The target is Nudix hydrolase 18 from birds (Aves), possibly a single domain of the protein.

Target sequence: MGEAPAAELDAVLGGGGWDVGANFEGPPPPTGPVRLGRNACYVVLAVLFNEEDEVLLVQEAKAECRGRWYLPAGRMEPGEGIVAAMRREVKEETGLECQPLSLLALEERGPAWIRFAFLARPTGPPDGHWCPL

Starting nanobody, numbered sequentially rather than by an antibody scheme: QVQLQESGGGLVQPGGSLRLSCAASGSNISFYDVGWYRQAPGKQREPVAISITSVIILYAEPVKGRFTISRDNAQNKVYLQMNSLKPEDTAVYYCWLGDPPEDEASWGQGTQVTVSS

Folding the sequences together gives this model.
Amino acid sequence: MGEAPAAELDAVLGGGGWDVGANFEGPPPPTGPVRLGRNACYVVLAVLFNEEDEVLLVQEAKAECRGRWYLPAGRMEPGEGIVAAMRREVKEETGLECQPLSLLALEERGPAWIRFAFLARPTGPPDGHWCPL
Amino acid sequence: QVQLQESGGGLVQPGGSLRLSCAASGSNISFYDVGWYRQAPGKQREPVAISITSVIILYAEPVKGRFTISRDNAQNKVYLQMNSLKPEDTAVYYCWLGDPPEDEASWGQGTQVTVSS
């Protein structure tokens, strides 16, 4: 389960923080100010489980990526909330409505790219886009 | 541009083990989603194991419990440990890196795994 530890949540709610250096991997991104709304990209990704604990993948159709199966994912659009973006990307790519269950991971790739990985459950019948893992 | 080279394939008897290796050059694999796909003759390329982060690792159902994907960021390599191999595991295995910020992917040339007596 990828939920944040309780101690980290308490620190945020109390106006503090926690030392993320213990879990940092790799060099920092290039230095320079992050300009929210101009130079940051939020990406959503969904790990969908069905009632048999199978994960839904979608197949990329681009010629250079022939045969690639991947999790539903995409960019948050201007004016959109991050959970709404996740639901929209899942709907667009799989045809399914879904219920978000939790945030599994948050990943930053330098100052320009942040990905939110959600755990979610489909709430409607499969439409034939499933490739169970 | 990231370049990928697989190795470790070969002929193995049912029940045997192989460890596939994928050496990456041109960039650090820690910045990518990594995975292994396979393609048997006459079939579509299918995912075998995908590591989205060091935390989210997904396996295809036929290989769960038998295959393990791992990374070595220091050596810039991705591995697939394949145990209890079966004839239906026979395929060309491809290393895959996904570059989500660039919405791109890189593939290796593939390494043949053949499981037969």

All structures and binding effects here are computational predictions, with no experimental measurement behind them.

## Trial 1: Position 30

Ser30→Asp, in CDR1, leaves predicted binding essentially unchanged from the starting design, which serves as the reference. Ser30 has no consistent contact with the target, and the aspartate only grazes the target's Arg109. Opposite charges can attract, but no salt bridge forms here. Elsewhere, the binder's Val55 picks up a contact with target Glu8. The edit is not kept.

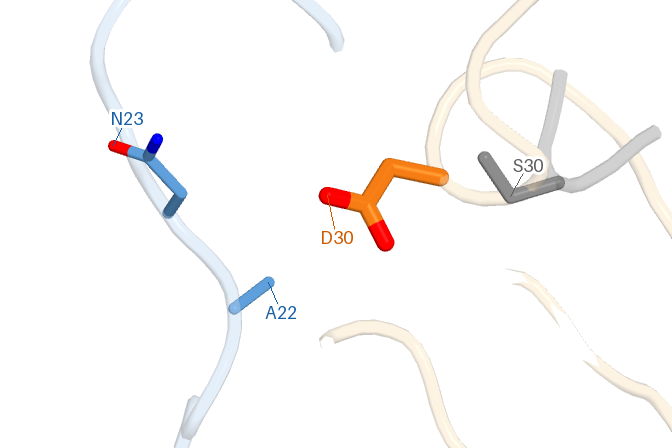
Ser30→Asp is shown with target Ala22 and Asn23, with the old side chain in gray, the new one in orange and target residues in blue. Only one of the repeated predictions is pictured each time, with dashes for its possible hydrogen bonds; some don't hold up in repeat predictions, and the text doesn't count them.

## Trial 2: Positions 33 and 100

With Asp33→Tyr in CDR1 and Pro100→Leu in CDR3, the nanobody is expected to be a weaker binder. In the reference, Asp33 forms a salt bridge with target Arg115, despite lying near the like-charged target Glu107, and Pro100 rests against target Trp113. The variant cannot be placed reliably on the target, so its contacts are unknown. Loss of the salt bridge is a plausible cause, although either edit could be responsible. Both are discarded.

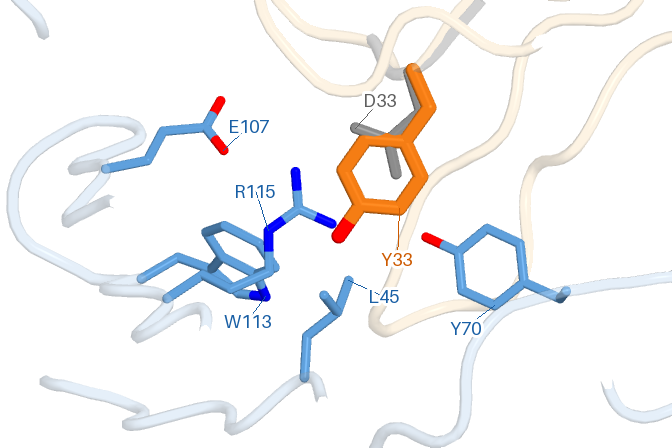
Asp33→Tyr is overlaid on the reference pose, among target Tyr70, Glu107 and Arg115.

## Trial 3: Positions 31, 53 and 100

The combination of Phe31→Leu, Thr53→Ser and Pro100→Met scores about level with the reference. Leu31 keeps the hydrogen bond to target Arg109, which uses the backbone and so needs no particular side chain. In CDR2, Ser53 only brushes target Glu107, where threonine made firmer contact.

The pose shifts, and Met100 trades target Trp113 for Leu45, Tyr70 and Leu71, adding a backbone hydrogen bond to Arg115. The binder's Asp99 gains a salt bridge with target Arg109, while its Pro101 leaves Trp113 for Ala73 and Gly74. Gains and losses may cancel, and the reference stands.

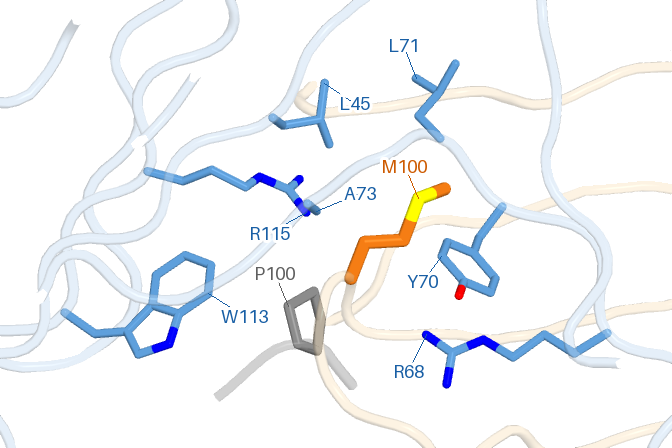
Pro100→Met is shown with target Leu45, Tyr70, Leu71, Trp113 and Arg115.

## Trial 4: Position 52

Predicted affinity holds steady with Ile52→Val in CDR2. Isoleucine lies against target Leu71. In a shifted pose, the shorter valine meets target Leu45 and makes a backbone hydrogen bond to Arg115, and the binder's Ile56 reaches target Val47. Exchanging one hydrophobic neighbor for another appears to be an even trade. The edit is not adopted.

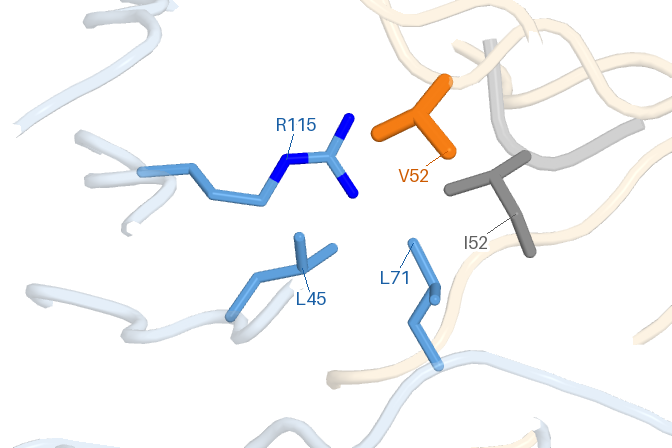
Ile52→Val is shown beside target Leu45, Leu71 and Arg115.

## Trial 5: Positions 50 and 100

Ile50→Glu and Pro100→Ala together make little difference to predicted binding. Residue 50, in CDR2, only skims target Trp69 before and after, which may explain why a charge is tolerated there. Ala100 keeps the contact with target Trp113 as the pose shifts, suggesting that a small nonpolar side chain can stand in for proline. Neither edit is carried forward.

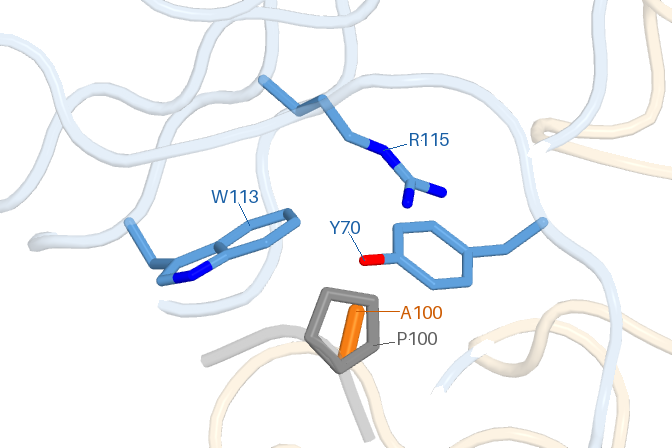
Pro100→Ala is shown with target Tyr70, Trp113 and Arg115.

## Trial 6: Positions 31 and 32

The CDR1 pair Phe31→Thr and Tyr32→Asp scores much like the reference. Thr31 retains the backbone hydrogen bond to target Arg109 and also leans against that residue. Asp32 turns the tyrosine's glancing contact into a salt bridge with the same arginine, and the binder's Asp99 forms one too. These additions bring no clear benefit, perhaps because pairing charges on a surface loop hardly repays the cost of displacing water. The reference is retained.

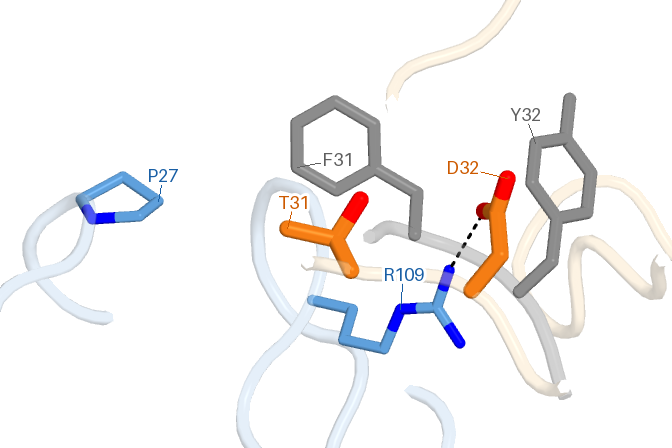
Phe31→Thr and Tyr32→Asp are shown with target Pro27 and Arg109.

## Trial 7: Positions 30, 58 and 101

Predicted binding is about the same after Ser30→Asn, Leu58→Val and Pro101→Val. Residue 30 again makes no lasting contact. In CDR2, Val58 keeps target Val55 but loses target Leu71, which the longer leucine reached. In CDR3, Val101 lies against target Arg109 and Trp113, just as proline did. These conservative edits preserve most contacts, and none is kept.

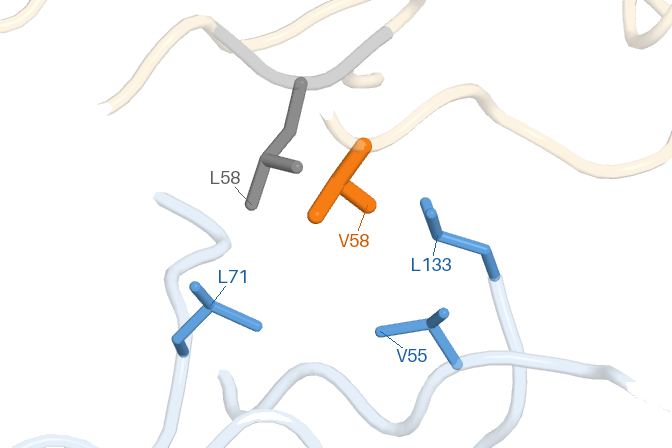
Leu58→Val is shown with target Val55, Leu71 and Leu133.

## Trial 8: Positions 32, 52 and 59

Predicted affinity falls with Tyr32→Trp, Ile52→Arg and Tyr59→Ile. In the reference, Tyr32 and Tyr59 are only marginally in touch with target Arg109 and Leu133, respectively, while Ile52 sits against target Leu71. No dependable binding geometry emerges for the variant. Arg52 is a reasonable suspect, since it would bring a long, positive side chain to a hydrophobic patch near target Arg115, but the edits cannot be separated. All are dropped.

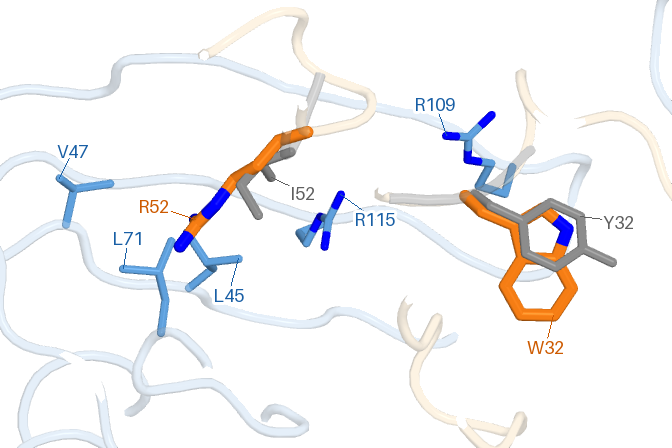
Ile52→Arg and Tyr32→Trp are overlaid on the reference pose, with target Leu45, Val47, Leu71, Arg109 and Arg115.

## Trial 9: Position 33

Asp33→Val alone is predicted to diminish binding. Valine cannot form the aspartate's salt bridge with target Arg115, and the variant's placement on the target becomes uncertain. This time the loss belongs to position 33. The likely lesson is that pairing with Arg115 is worth more than relieving any repulsion from target Glu107. Asp33 stays.

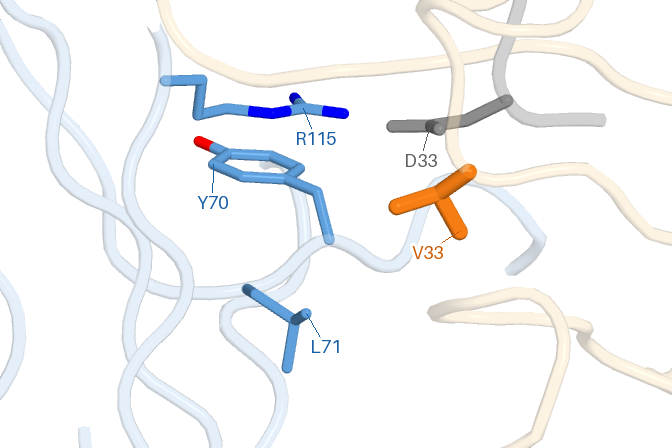
Asp33→Val is shown with target Tyr70, Leu71 and Arg115.

## Trial 10: Positions 52 and 58

Combining Ile52→Val with Leu58→Val has no appreciable effect on predicted affinity. Val52 gives up close contact with target Leu71 for light touches on Leu45, Tyr70, Leu71 and Arg115. Val58 keeps both of the leucine's target partners, Val55 and Leu71. The binder's Glu61 also comes near the like-charged target Glu54. Shorter hydrophobic side chains seem acceptable at both positions but offer no advantage here, so the reference stands.

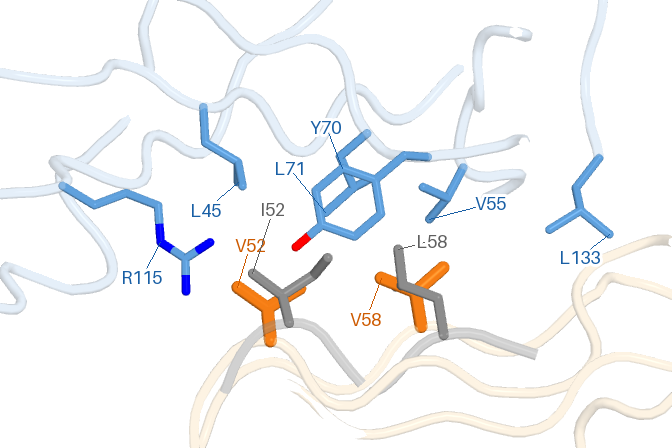
Ile52→Val and Leu58→Val are shown with target Leu45, Val55, Tyr70, Leu71 and Arg115.

## Trial 11: Positions 53 and 105

With Thr53→Met and Ala105→Asp, the nanobody is expected to be a stronger binder. Thr53 lay against target Glu107, whereas the longer, flexible methionine spreads across target Ala105, Glu107, Arg115 and Ala117. In CDR3, Asp105 keeps the alanine's contact with target Arg68 and adds a salt bridge to it. The binder's Ile52, Ile56 and Asp99 also gain contacts, with target Tyr70, Val47 and Arg109, respectively.

Broader packing and a matched charge could each contribute, and their shares are unknown. This variant becomes the reference.

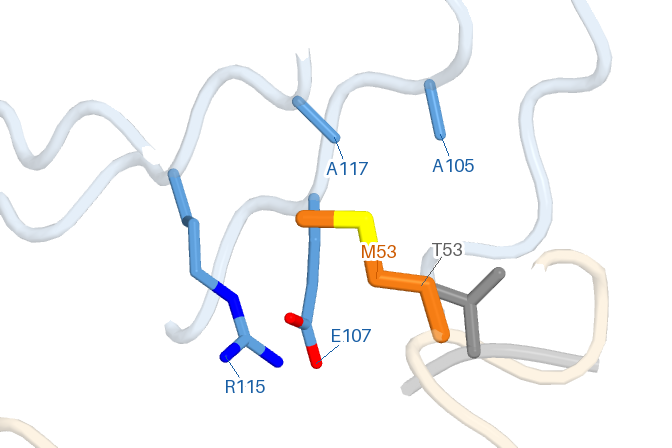
Thr53→Met is shown against target Ala105, Glu107, Arg115 and Ala117.

## Trial 12: Positions 33 and 98

Predicted binding is sharply reduced by Asp33→Asn and Gly98→Ser. In the current reference, Asp33 hydrogen-bonds to target Tyr70 as well as pairing with Arg115, while Gly98, in CDR3, only grazes target Arg109. The variant finds no convincing placement. Asparagine has nearly the shape of aspartate but lacks its charge, as do the tyrosine and valine tried earlier. This supports a need for the carboxylate, although Ser98 may share the blame. Neither edit is kept.

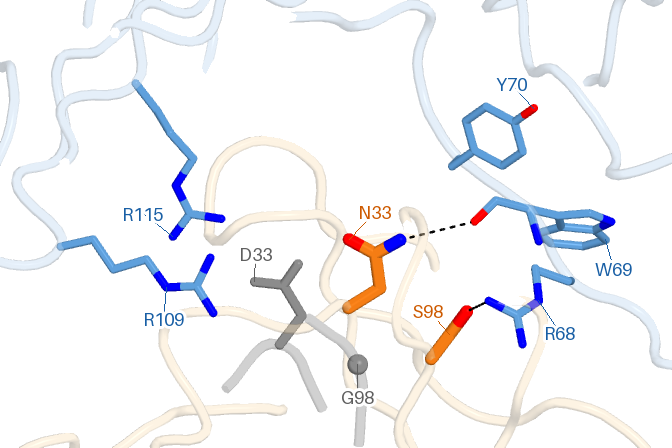
Asp33→Asn and Gly98→Ser are shown with target Arg68, Tyr70, Arg109 and Arg115.

## Trial 13: Position 98

Gly98→Phe is predicted to boost binding. Glycine offered no side chain and hardly reached target Arg109, but the phenyl ring settles against target Arg68 and Tyr70. An aromatic ring suits both neighbors, since it can lie along an arginine or against another ring. The added packing probably accounts for the gain, even though the binder's Ile56 loses contact with target Leu104. Phe98 joins the reference.

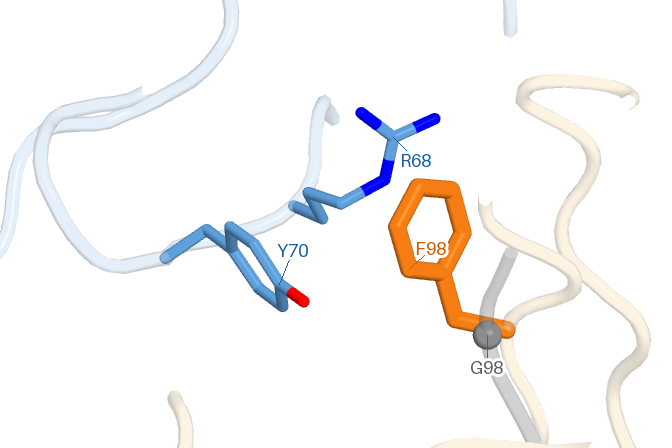
Gly98→Phe is shown beside target Arg68 and Tyr70.

## Trial 14: Positions 56 and 58

The CDR2 variant carrying Ile56→Val and Leu58→Asn scores below the reference. Val56 preserves the contact with target Val47. Asn58, however, leaves target Val55 and Leu71 and lies against Leu57. Since valine was tolerated at 58, the loss may come from placing a polar amide among hydrophobic side chains, though a cost from shortening residue 56 cannot be excluded. Both edits are set aside.

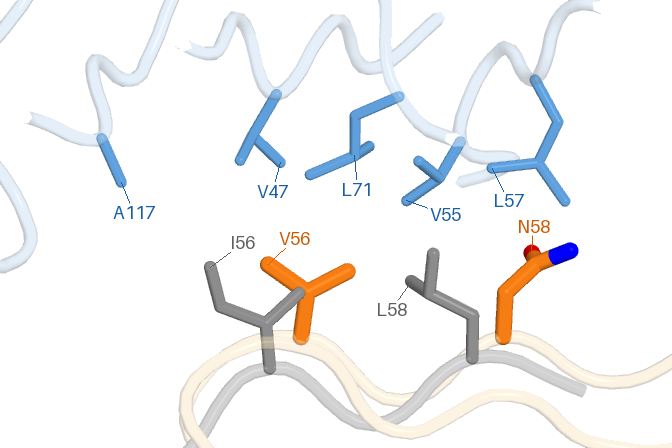
Ile56→Val and Leu58→Asn are shown with target Val47, Val55, Leu57 and Leu71.

## Trial 15: Positions 55 and 100

Predicted affinity drops with Val55→Tyr and Pro100→Asp. In CDR2, Tyr55 makes fuller contact with target Ala105 than valine did. Asp100 replaces the proline's packing against target Trp113 and Arg115 with a hydrogen bond to Trp113 and a salt bridge to Arg75.

The pose shifts, bringing the binder's Glu102 to target Arg75 but separating its Pro101 from target Arg109 and Trp113, and its Ile56 from target Val47. The new contacts apparently do not repay the lost packing, whichever edit drives the movement. The reference is retained.

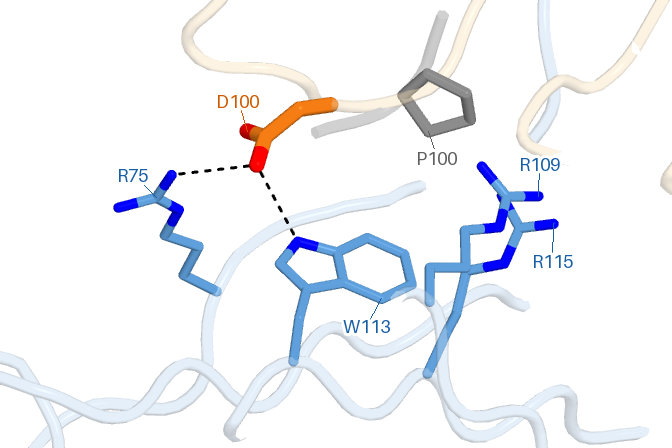
Pro100→Asp is shown with target Arg75, Arg109, Trp113 and Arg115.

## Trial 16: Positions 50, 52 and 58

Predicted binding is improved by Ile50→Phe, Ile52→Val and Leu58→Val. Ile50 only skimmed target Leu57 and Trp69, whereas Phe50 fits against Leu57 and Tyr70. Val52 keeps target Tyr70 and Val58 keeps target Val55, but both release Leu71.

As the pose shifts, the binder's framework residues Tyr37 and Pro47 gain contact with target Arg68 and Leu57, respectively, and its Ile56 moves from target Val47 to Leu104. Its Phe98 and Asp103 lose their interactions with target Arg68.

The two valines were neutral in trial 10, which points toward Phe50. That trial used an earlier reference, however, and the valines may help accommodate the ring. All three edits enter the reference.

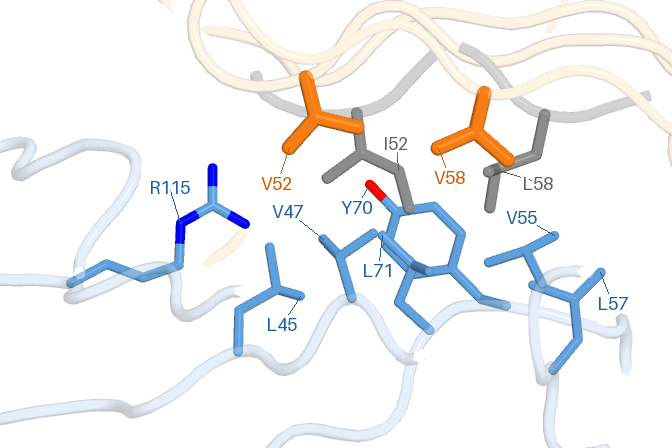
Ile52→Val and Leu58→Val are shown with target Val55, Leu57, Tyr70 and Leu71.

## Trial 17: Position 29

Ile29→Val, in CDR1, scores on a par with the reference. Neither side chain engages the target consistently, so little effect is unsurprising. The binder's Pro47 gains a contact with target Leu133, without evident benefit. The edit is not kept.

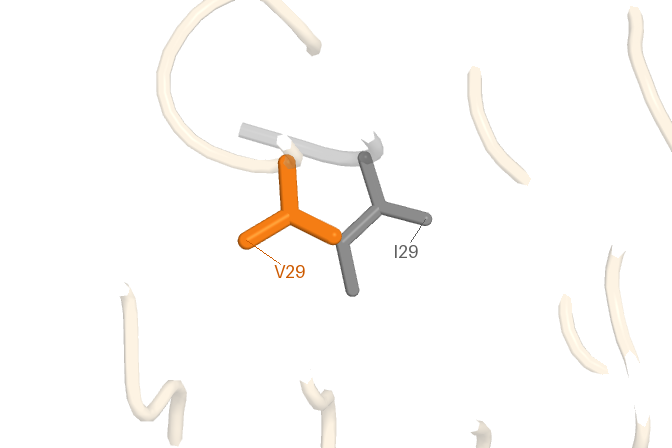
Ile29→Val is shown with no target residue close enough to be drawn.

## The resulting design

The best design overall comes from trial 16 and carries Ile50→Phe, Ile52→Val, Thr53→Met, Leu58→Val, Gly98→Phe and Ala105→Asp. It is predicted to bind far more strongly than the starting nanobody, with moderate confidence in the modelled interface.

Final sequence: QVQLQESGGGLVQPGGSLRLSCAASGSNISFYDVGWYRQAPGKQREPVAFSVMSVIIVYAEPVKGRFTISRDNAQNKVYLQMNSLKPEDTAVYYCWLFDPPEDEDSWGQGTQVTVSS

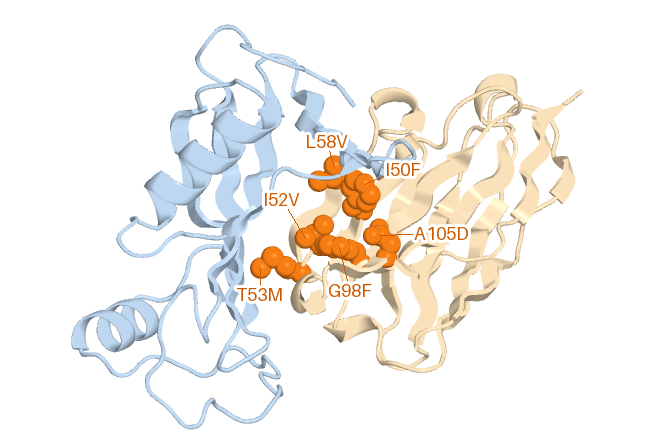
The final complex is shown with the target in pale blue, the binder in pale orange and side chains that differ from the start as orange spheres.

## What the target wants

The predictions favor aspartate at binder position 33, paired with target Arg115 and hydrogen-bonded to Tyr70. They also favor nonpolar packing around that tyrosine, supplied by the binder's Phe50, Val52, Trp96 and Phe98. Of these, Phe98 has the most direct support, since it improves predicted binding as a single edit.

A long, flexible side chain at binder position 53 suits the strand surface around target Ala105 and Ala117, and an acid at binder position 105 complements target Arg68, although these two edits were only tried together. Aliphatic residues at binder positions 56 and 58 cover target Leu104 and Val55. Small nonpolar residues at binder positions 100 and 101 fit against target Trp113, while the binder's Asp99 and the backbone of residue 31 engage target Arg109. From the framework, Tyr37, Pro47 and Trp107 support the interface around target Leu57, Arg68 and Trp69.

Above all, the predictions argue against removing the charge at binder position 33. More tentatively, they disfavor arginine at 52, asparagine at 58 and aspartate at 100, each tried only alongside other edits. The edits tried at positions 29 to 31 change little, and extra salt bridges do not reliably raise predicted affinity. The favored designs keep the pairing with target Arg115 while filling out the packing around it.